# Nanobody substitutions against a Sphingomonadaceae stress responsive alpha-beta barrel protein

The surface covered by the nanobody was mostly helical, with an adjoining loop and strand. It belonged to the target, a stress responsive alpha-beta barrel domain-containing protein from Sphingomonadaceae. All structures and outcomes described here were computed, not measured in a laboratory.

Target sequence: MTTTPLQAAHTAVACWKLNEDNTEAHAAELSGAIEAQIDIPGVVAVEHGPRIAAVDWEGPDKDFDYAMIVRFADLQSVRAYPSHPLHQQLIGTIFYVGDGEVRWYWLDC

Starting nanobody (VHH): QVQLQESGGGLVQPGGSLRLSCAASGSDFSLLIYGWYRQDPGKGRELVALITPDGTTFYAGSVKGRFTISRDNAKNTVYLEMSSLKPEDTAVYYCNALDFGPPGRFPQFWGQGTQVTVSS

Modelled complex:
Amino acid sequence: MTTTPLQAAHTAVACWKLNEDNTEAHAAELSGAIEAQIDIPGVVAVEHGPRIAAVDWEGPDKDFDYAMIVRFADLQSVRAYPSHPLHQQLIGTIFYVGDGEVRWYWLDC
Amino acid sequence: QVQLQESGGGLVQPGGSLRLSCAASGSDFSLLIYGWYRQDPGKGRELVALITPDGTTFYAGSVKGRFTISRDNAKNTVYLEMSSLKPEDTAVYYCNALDFGPPGRFPQFWGQGTQVTVSS
Repeated sequence: MTTTPLQAAHTAVACWKLNEDNTEAHAAELSGAIEAQIDIPGVVAVEHGPRIAAVDWEGPDKDFDYAMIVRFADLQSVRAYPSHPLHQQLIGTIFYVGDGEVRWYWLDC
Repeated sequence: QVQLQESGGGLVQPGGSLRLSCAASGSDFSLLIYGWYRQDPGKGRELVALITPDGTTFYAGSVKGRFTISRDNAKNTVYLEMSSLKPEDTAVYYCNALDFGPPGRFPQFWGQGTQVTVSS
């Protein structure tokens, strides 16, 4: 049996807090920087959004305000990602609009 | 481990200039994001400026156009050039380093702080 490999083989999930006094311009800068990750070689998908406030019951982690999901074609792309200028600019933007505490989760999918 | 030591703080009149320095040791200086933060008594630390390894800079709106962050990889030193200083810039200024560390973690390291006072 022959199957076509998925376009994405690895996934990063990143979560962080936002400053309470961010403006709409700050939100636009963050959205733009996240969406620019698609231009990094080997990034095949980018999704992002705020935490759902209605998920308020005990159990779920609520110690973040915003998250992104980045999907990669291969492990080589994952290894090259931290040093790419667009990723570094995103990290600078996250520190500008938030508290600088980013939690990362890396998945084989 | 990264160790950071700030210097250059002091008393300056409104409209004056000051240069802060942050000497870094204990890691590869060229690979880190560096920043300056400041803190009023009783409040959290406020970001002032950041500089990435590739030289991209970010500034708080209140200091943009007056402050310049730079890095000298040969001297393992980060600078904050402050001009047109205002009484509102009075604070303890902290150097910060962000290490990319193990994948998915961004440990932060802080200096001890240097006082800047803008007063006539």

Numbering runs sequentially along each chain, without an antibody scheme, and all substitutions were in the binder. Initially, CDR2 lay against target Q88, Q89, G92 and T93, while I33 in CDR1 met target I91 and framework L47 met target Y96. CDR3 covered target Q88, I91, F95, G100, V102 and W104. Each design was made from the running best and compared with it, beginning with the starting nanobody.

## L50I+Y59Q

Carrying L50I+Y59Q, the complex appeared less stable in the prediction than the running best. In CDR2, L50 had rested on target G92 and Y59 had grazed target Y96. Isoleucine branches closer to the backbone and may have fitted that helix face poorly, but the variant could not be placed reliably, leaving the cause open.

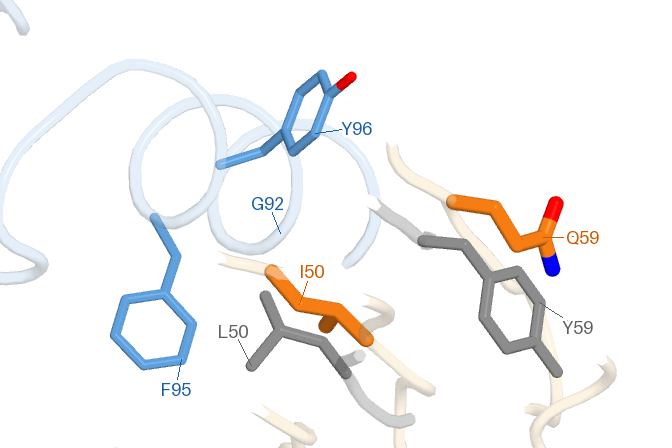
L50I+Y59Q near target G92, F95 and Y96, with old side chains gray, new ones orange and target residues blue. In every panel, a dashed line is a polar contact in that particular model; the description keeps to bonds found in a majority of the models.

## I33N+F106V

I33N+F106V was a probable impairment of predicted binding. Binder I33 and F106 had both contacted target I91, with F106 also covering target V102 and W104. No dependable pose emerged. A polar asparagine and a small valine plausibly left this hydrophobic patch poorly covered.

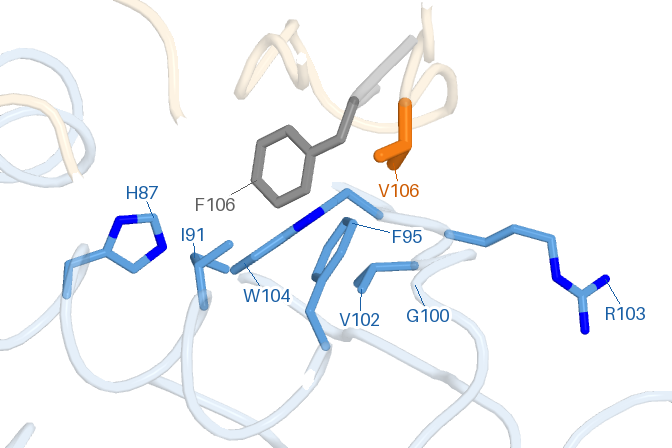
F106V, laid onto the earlier design's pose, near target I91, V102 and W104.

## F58Q+P103L

The F58Q+P103L variant was predicted to be a weaker binder than the running best, and its position on the target was uncertain. Binder F58 had lain over target G92 and T93, whereas P103 in CDR3 only brushed target W106. Losing either the flat ring or proline's restraint on the loop could have been responsible.

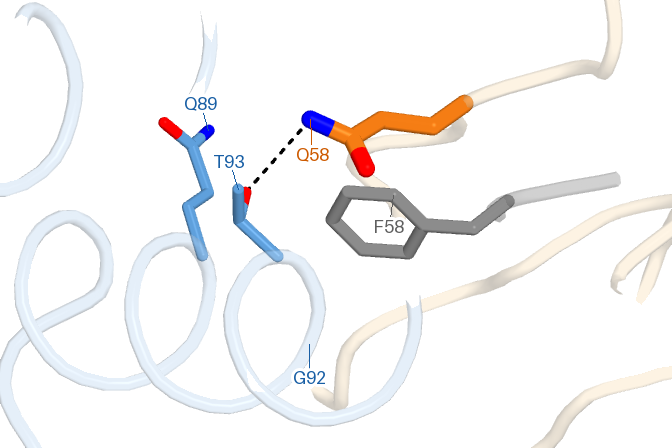
F58Q near target Q89, G92 and T93.

## I33F+F100Y

Against the running best, I33F+F100Y was predicted to bind more tightly. Binder F33 kept the contact with target I91 and extended to Q88. In CDR3, F100 had touched target Q88 and I91, whereas Y100 packed against P82, H87 and I91 and hydrogen-bonded to H87. The larger ring at 33 and the hydroxyl at 100 may both have helped, and the pair was carried forward.

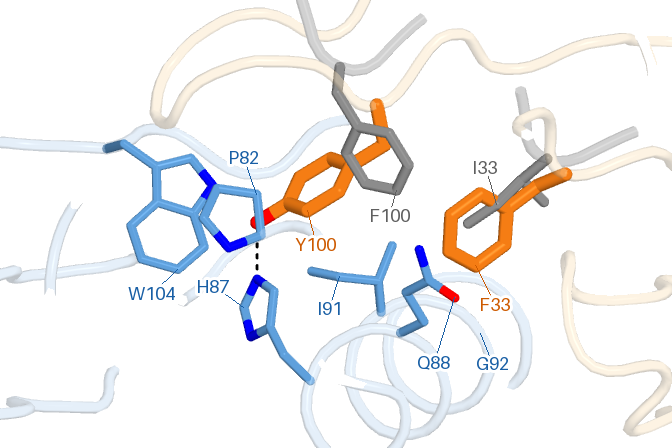
I33F+F100Y near target P82, H87, Q88 and I91.

## F58Q+Y59W

With F58Q+Y59W, the modelled complex appeared less stable than the running best. Binder F58 had covered target G92, T93 and Y96, and Y59 had made a backbone hydrogen bond to target Y96. As with the earlier F58Q design, no reliable pose was found, suggesting that flexible, polar glutamine was a poor replacement for the ring.

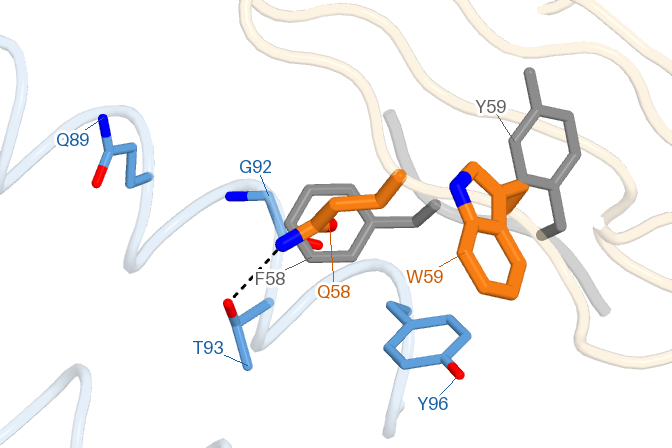
F58Q+Y59W near target G92, T93 and Y96.

## T52I+F58W

T52I+F58W gave a large predicted improvement. Binder T52 had only skimmed target Q88 and G92, but I52 packed against Q88 and Q89. W58 retained the contacts with target G92, T93 and Y96 and added a hydrogen bond to E29, although binder F106 lost target V102.

Tryptophan offers a broad face for the helix surface left open by glycine, together with an NH donor suited to glutamate. Isoleucine can pack along glutamine's methylene groups. Either could account for the gain, and both were retained.

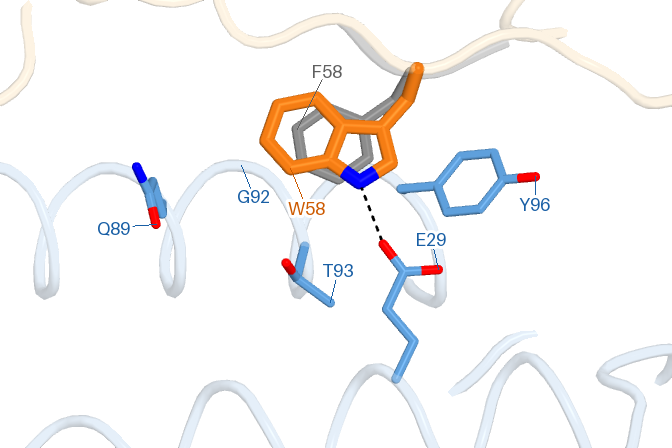
F58W near target E29, G92, T93 and Y96.

## L50V+T56M

The L50V+T56M variant was expected to be a much weaker binder than the running best. Binder L50 had contacted target G92, while V50 met F95 instead and binder F33 picked up G92. M56 packed against target Q89, which T56 had scarcely reached. These contacts did not readily explain so large a decline, although leucine may have fitted over the glycine better than either beta-branched replacement.

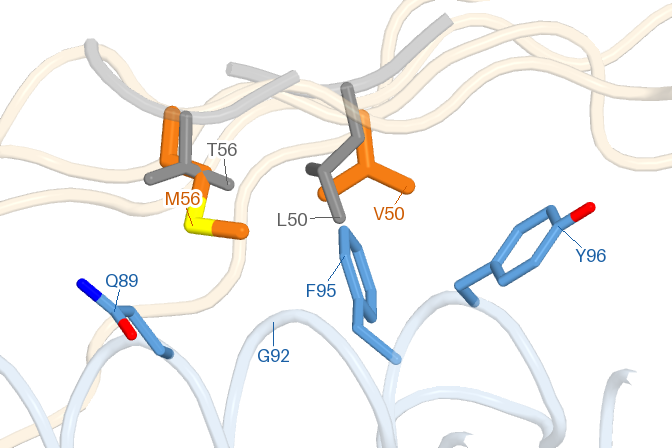
L50V+T56M near target Q89, G92 and F95.

## F33Y+L98V

Relative to the running best, F33Y+L98V was predicted to bind more weakly. Binder Y33 still met target Q88 and I91, V98 in CDR3 still met target F95, and binder Q108 gained a hydrogen bond to target E101. The contacts thus offered no clear explanation. Burial of a hydroxyl or looser packing by the shorter valine remained possibilities.

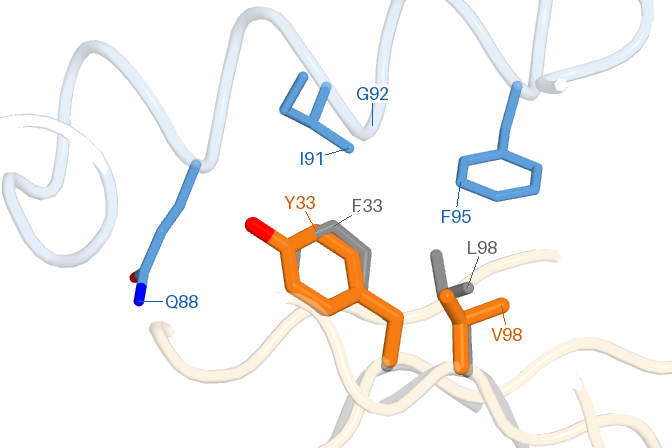
F33Y+L98V near target Q88, I91 and F95.

## F33E+Y100R

Carrying F33E+Y100R, the predicted complex appeared far less stable than the running best and had no trustworthy pose. Both binder rings had contacted target I91, with F33 also meeting target Q88 and Y100 hydrogen-bonding to target H87. Placing charges beside a hydrophobic isoleucine probably carried a desolvation cost in addition to the lost packing.

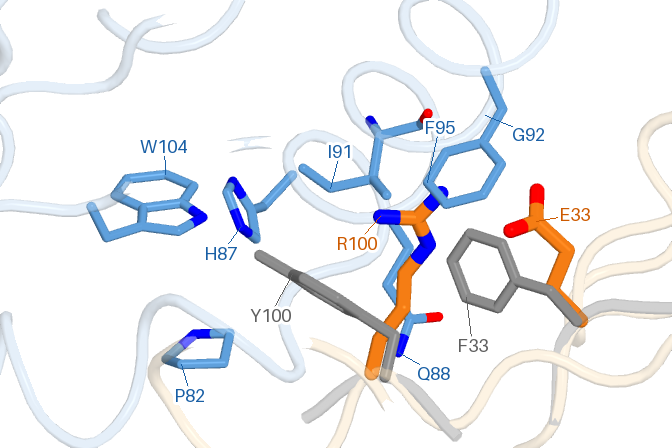
F33E+Y100R, laid onto the earlier design's pose, near target H87, Q88 and I91.

## F33L+W58V

F33L+W58V was a probable severe impairment of modelled binding, and the variant could not be positioned with confidence. It removed the binder's rings from target Q88 and I91 and from target G92, T93 and Y96. Valine also could not donate W58's hydrogen bond to target E29. Both replacements were nonpolar, so hydrophobicity alone seemed insufficient.

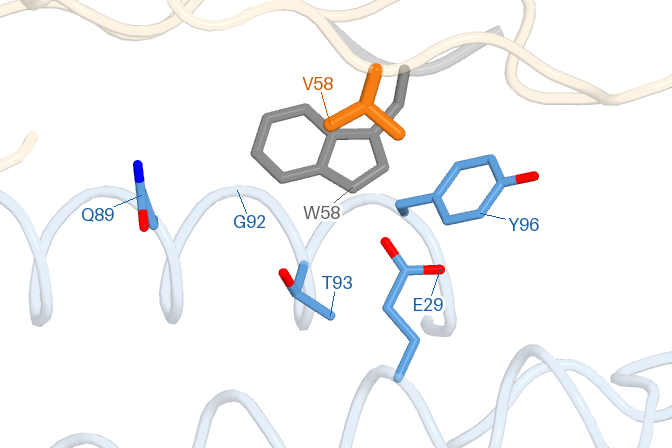
W58V near target E29, G92, T93 and Y96.

## W58R+P103S

The W58R+P103S variant was a far weaker predicted binder than the running best. Binder R58 formed a salt bridge with target E29, hydrogen-bonded to T93 and touched Y96, but lost tryptophan's packing on G92 and T93. Binder T56 gained a hydrogen bond to target Q89, and neither residue at binder position 103 made steady contact. The polar gains apparently did not offset the lost ring, although serine may also have loosened CDR3.

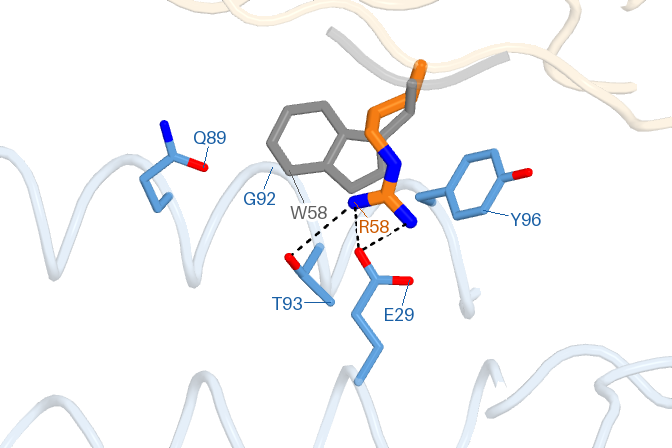
W58R near target E29, G92, T93 and Y96.

## W58R+Y100F

Compared with the running best, W58R+Y100F was computed to bind much more weakly. Binder R58 again paired with target E29 and touched Y96 without covering G92 or T93. Binder F100 packed on target Q88 and I91 but lost H87. Elsewhere, binder F33 reached target G92 and binder T56 hydrogen-bonded to target Q89. A second large decline with R58 suggested that charge pairing could not replace packing on the helix.

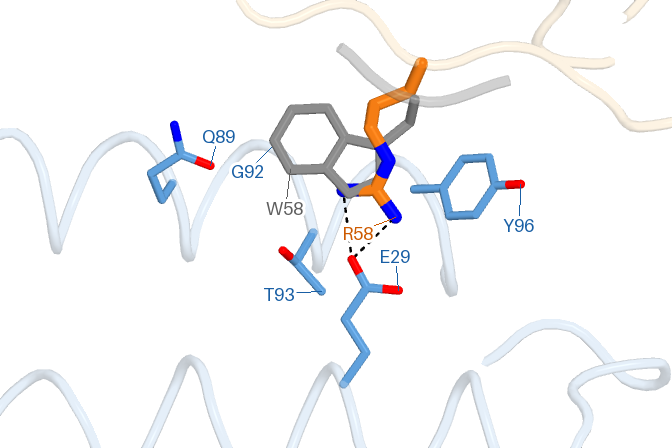
W58R near target E29, G92, T93 and Y96.

## Y59N+Y100K

With Y59N+Y100K, the computed complex appeared less stable than the running best. Binder N59 preserved the backbone hydrogen bond to target Y96, which did not require a tyrosine side chain. K100 made no persistent contact, giving up target H87 and I91, while binder T56 gained a hydrogen bond to target Q89. The flexible, charged lysine was the likelier liability.

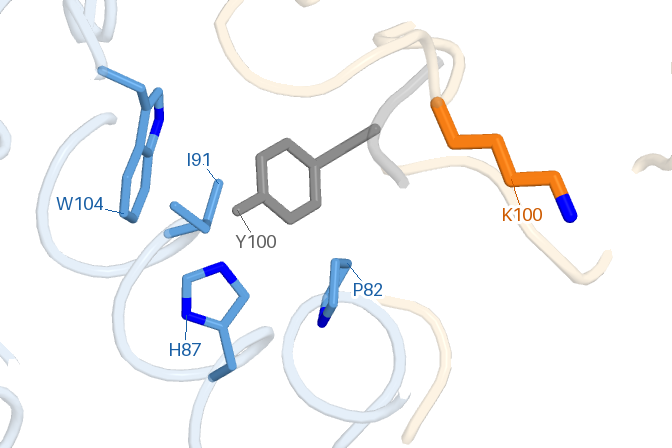
Y100K near target P82, H87 and I91.

## L98Q+P102I

L98Q+P102I probably impaired predicted binding. Binder Q98 remained against target F95, which binder F33 now also touched. In CDR3, P102 had packed on target P82, but I102 found no lasting partner. The decline could have reflected a polar amide against an aromatic ring, the lost proline contact or a more flexible loop.

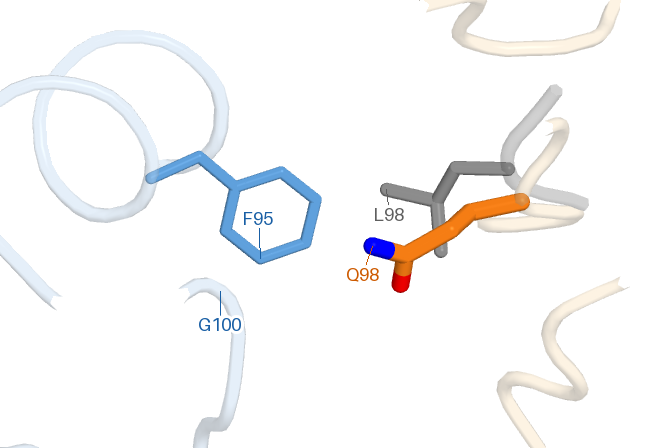
L98Q near target F95 and G100.

## Y59R+Y100E

The Y59R+Y100E variant was modelled as a weaker binder than the running best. Binder R59 kept the backbone hydrogen bond to target Y96. E100 still hydrogen-bonded to target H87 and touched I91, but no longer packed against H87. Preserving the hydrogen bonds was apparently insufficient, perhaps because glutamate offered less surface and was costlier to bury than tyrosine.

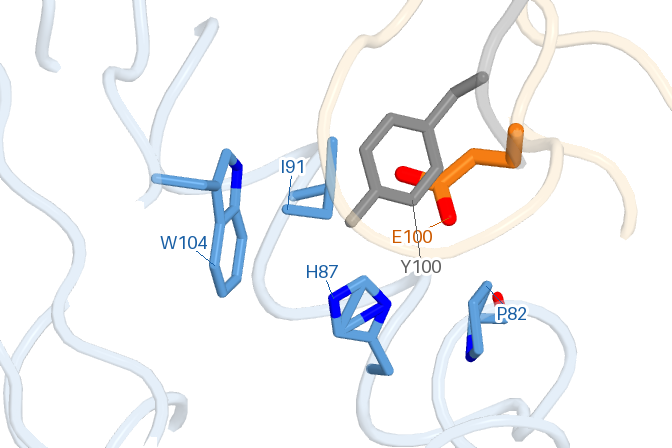
Y100E near target P82, H87 and I91.

## W58Y+Y100M

Set against the running best, W58Y+Y100M was expected to bind far more weakly. Binder Y58 still covered target G92, T93 and Y96, but hydrogen-bonded to the backbone of Q89 rather than to E29. Binder M100 retained target I91 and lost H87. Tyrosine may have lacked tryptophan's breadth and donor geometry, although methionine's reduced contact could equally have mattered.

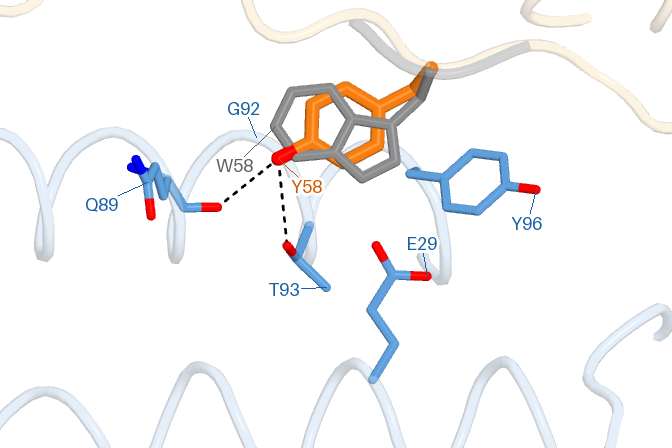
W58Y near target E29, Q89, G92, T93 and Y96.

## F33V+D54T

Carrying F33V+D54T, the complex was predicted to be much less stable than the running best. Binder V33 lost steady contact with target Q88 and I91. In CDR2, T54 packed against target P85 in place of D54's hydrogen bond to target Q89.

Neighbouring contacts also shifted: binder I52 lost target Q89, binder T56 hydrogen-bonded to it, and binder Y100 exchanged target H87 for Q88. Valine was probably too short to bridge the gap, though the missing aspartate may have contributed.

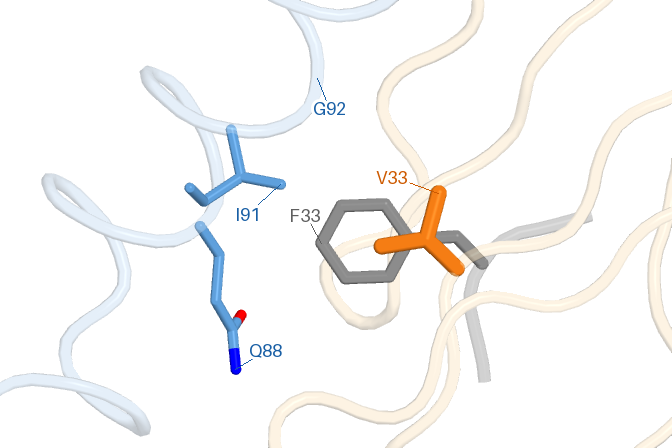
F33V near target Q88, I91 and G92.

## G101W+F106Y

G101W+F106Y was a probable improvement in predicted binding. Binder G101 had hardly touched target P82, whereas W101 packed against it, a common pairing of aromatic and proline rings. Binder F106 had contacted target W104 alone, while Y106 hydrogen-bonded to W104 and packed on I91, F95 and V102.

Binder Y100 shifted to target S83 and Q88, losing I91 and all contact with H87, so that hydrogen bond appeared dispensable here. Broader aromatic coverage by CDR3 plausibly explained the gain, and both substitutions were kept.

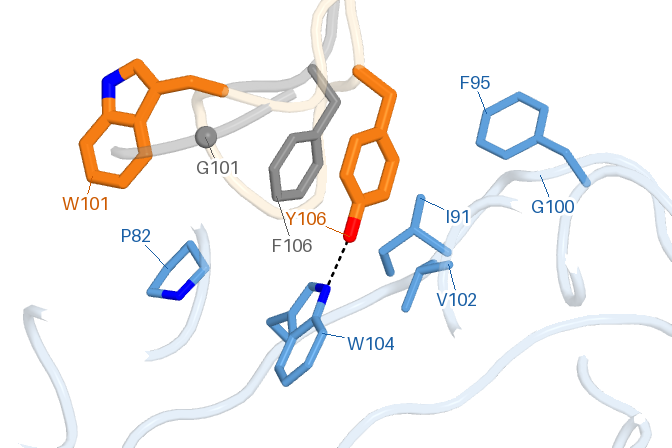
G101W+F106Y near target P82, I91, F95, V102 and W104.

## The resulting design

The best design overall carried I33F+T52I+F58W+F100Y+G101W+F106Y. Its interface was modelled with confidence, and it was predicted to bind far better than the starting nanobody.

Final sequence: QVQLQESGGGLVQPGGSLRLSCAASGSDFSLLFYGWYRQDPGKGRELVALIIPDGTTWYAGSVKGRFTISRDNAKNTVYLEMSSLKPEDTAVYYCNALDYWPPGRYPQFWGQGTQVTVSS

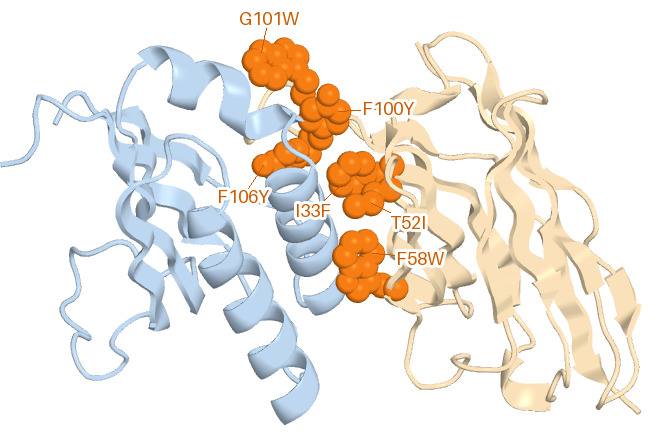
The final complex, with the target pale blue, the binder pale orange and side chains differing from the start as orange spheres.

## What the predictions favored on this target

Because substitutions came in pairs, preferences at individual positions were inferred. The predictions favored broad aromatic coverage of the helical face. At binder position 58, tryptophan covered target Q89, G92, T93 and Y96 while hydrogen-bonding to E29. At position 33, phenylalanine spanned target Q88 and I91.

Around these rings, the favored binder kept nonpolar side chains: L47 on target Y96, L50 on target G92, I52 on target Q88 and Q89, and L98 on target F95. Polar support came from binder D54 at target Q89 and the backbone hydrogen bond between binder Y59 and target Y96.

In CDR3, the predictions favored Y100 and W101 around target P82, with binder P103 against target P82 and W104. Binder Y106 combined packing on target I91, F95 and V102 with a hydrogen bond to W104.

The predictions disfavored designs with small or polar replacements for F33, any tested replacement for W58, charged residues at binder position 100, beta-branched residues at 50, or loss of the CDR3 prolines at 102 or 103. Hydrogen bonds and salt bridges appeared to be poor trades for aromatic packing, and most useful when added to it.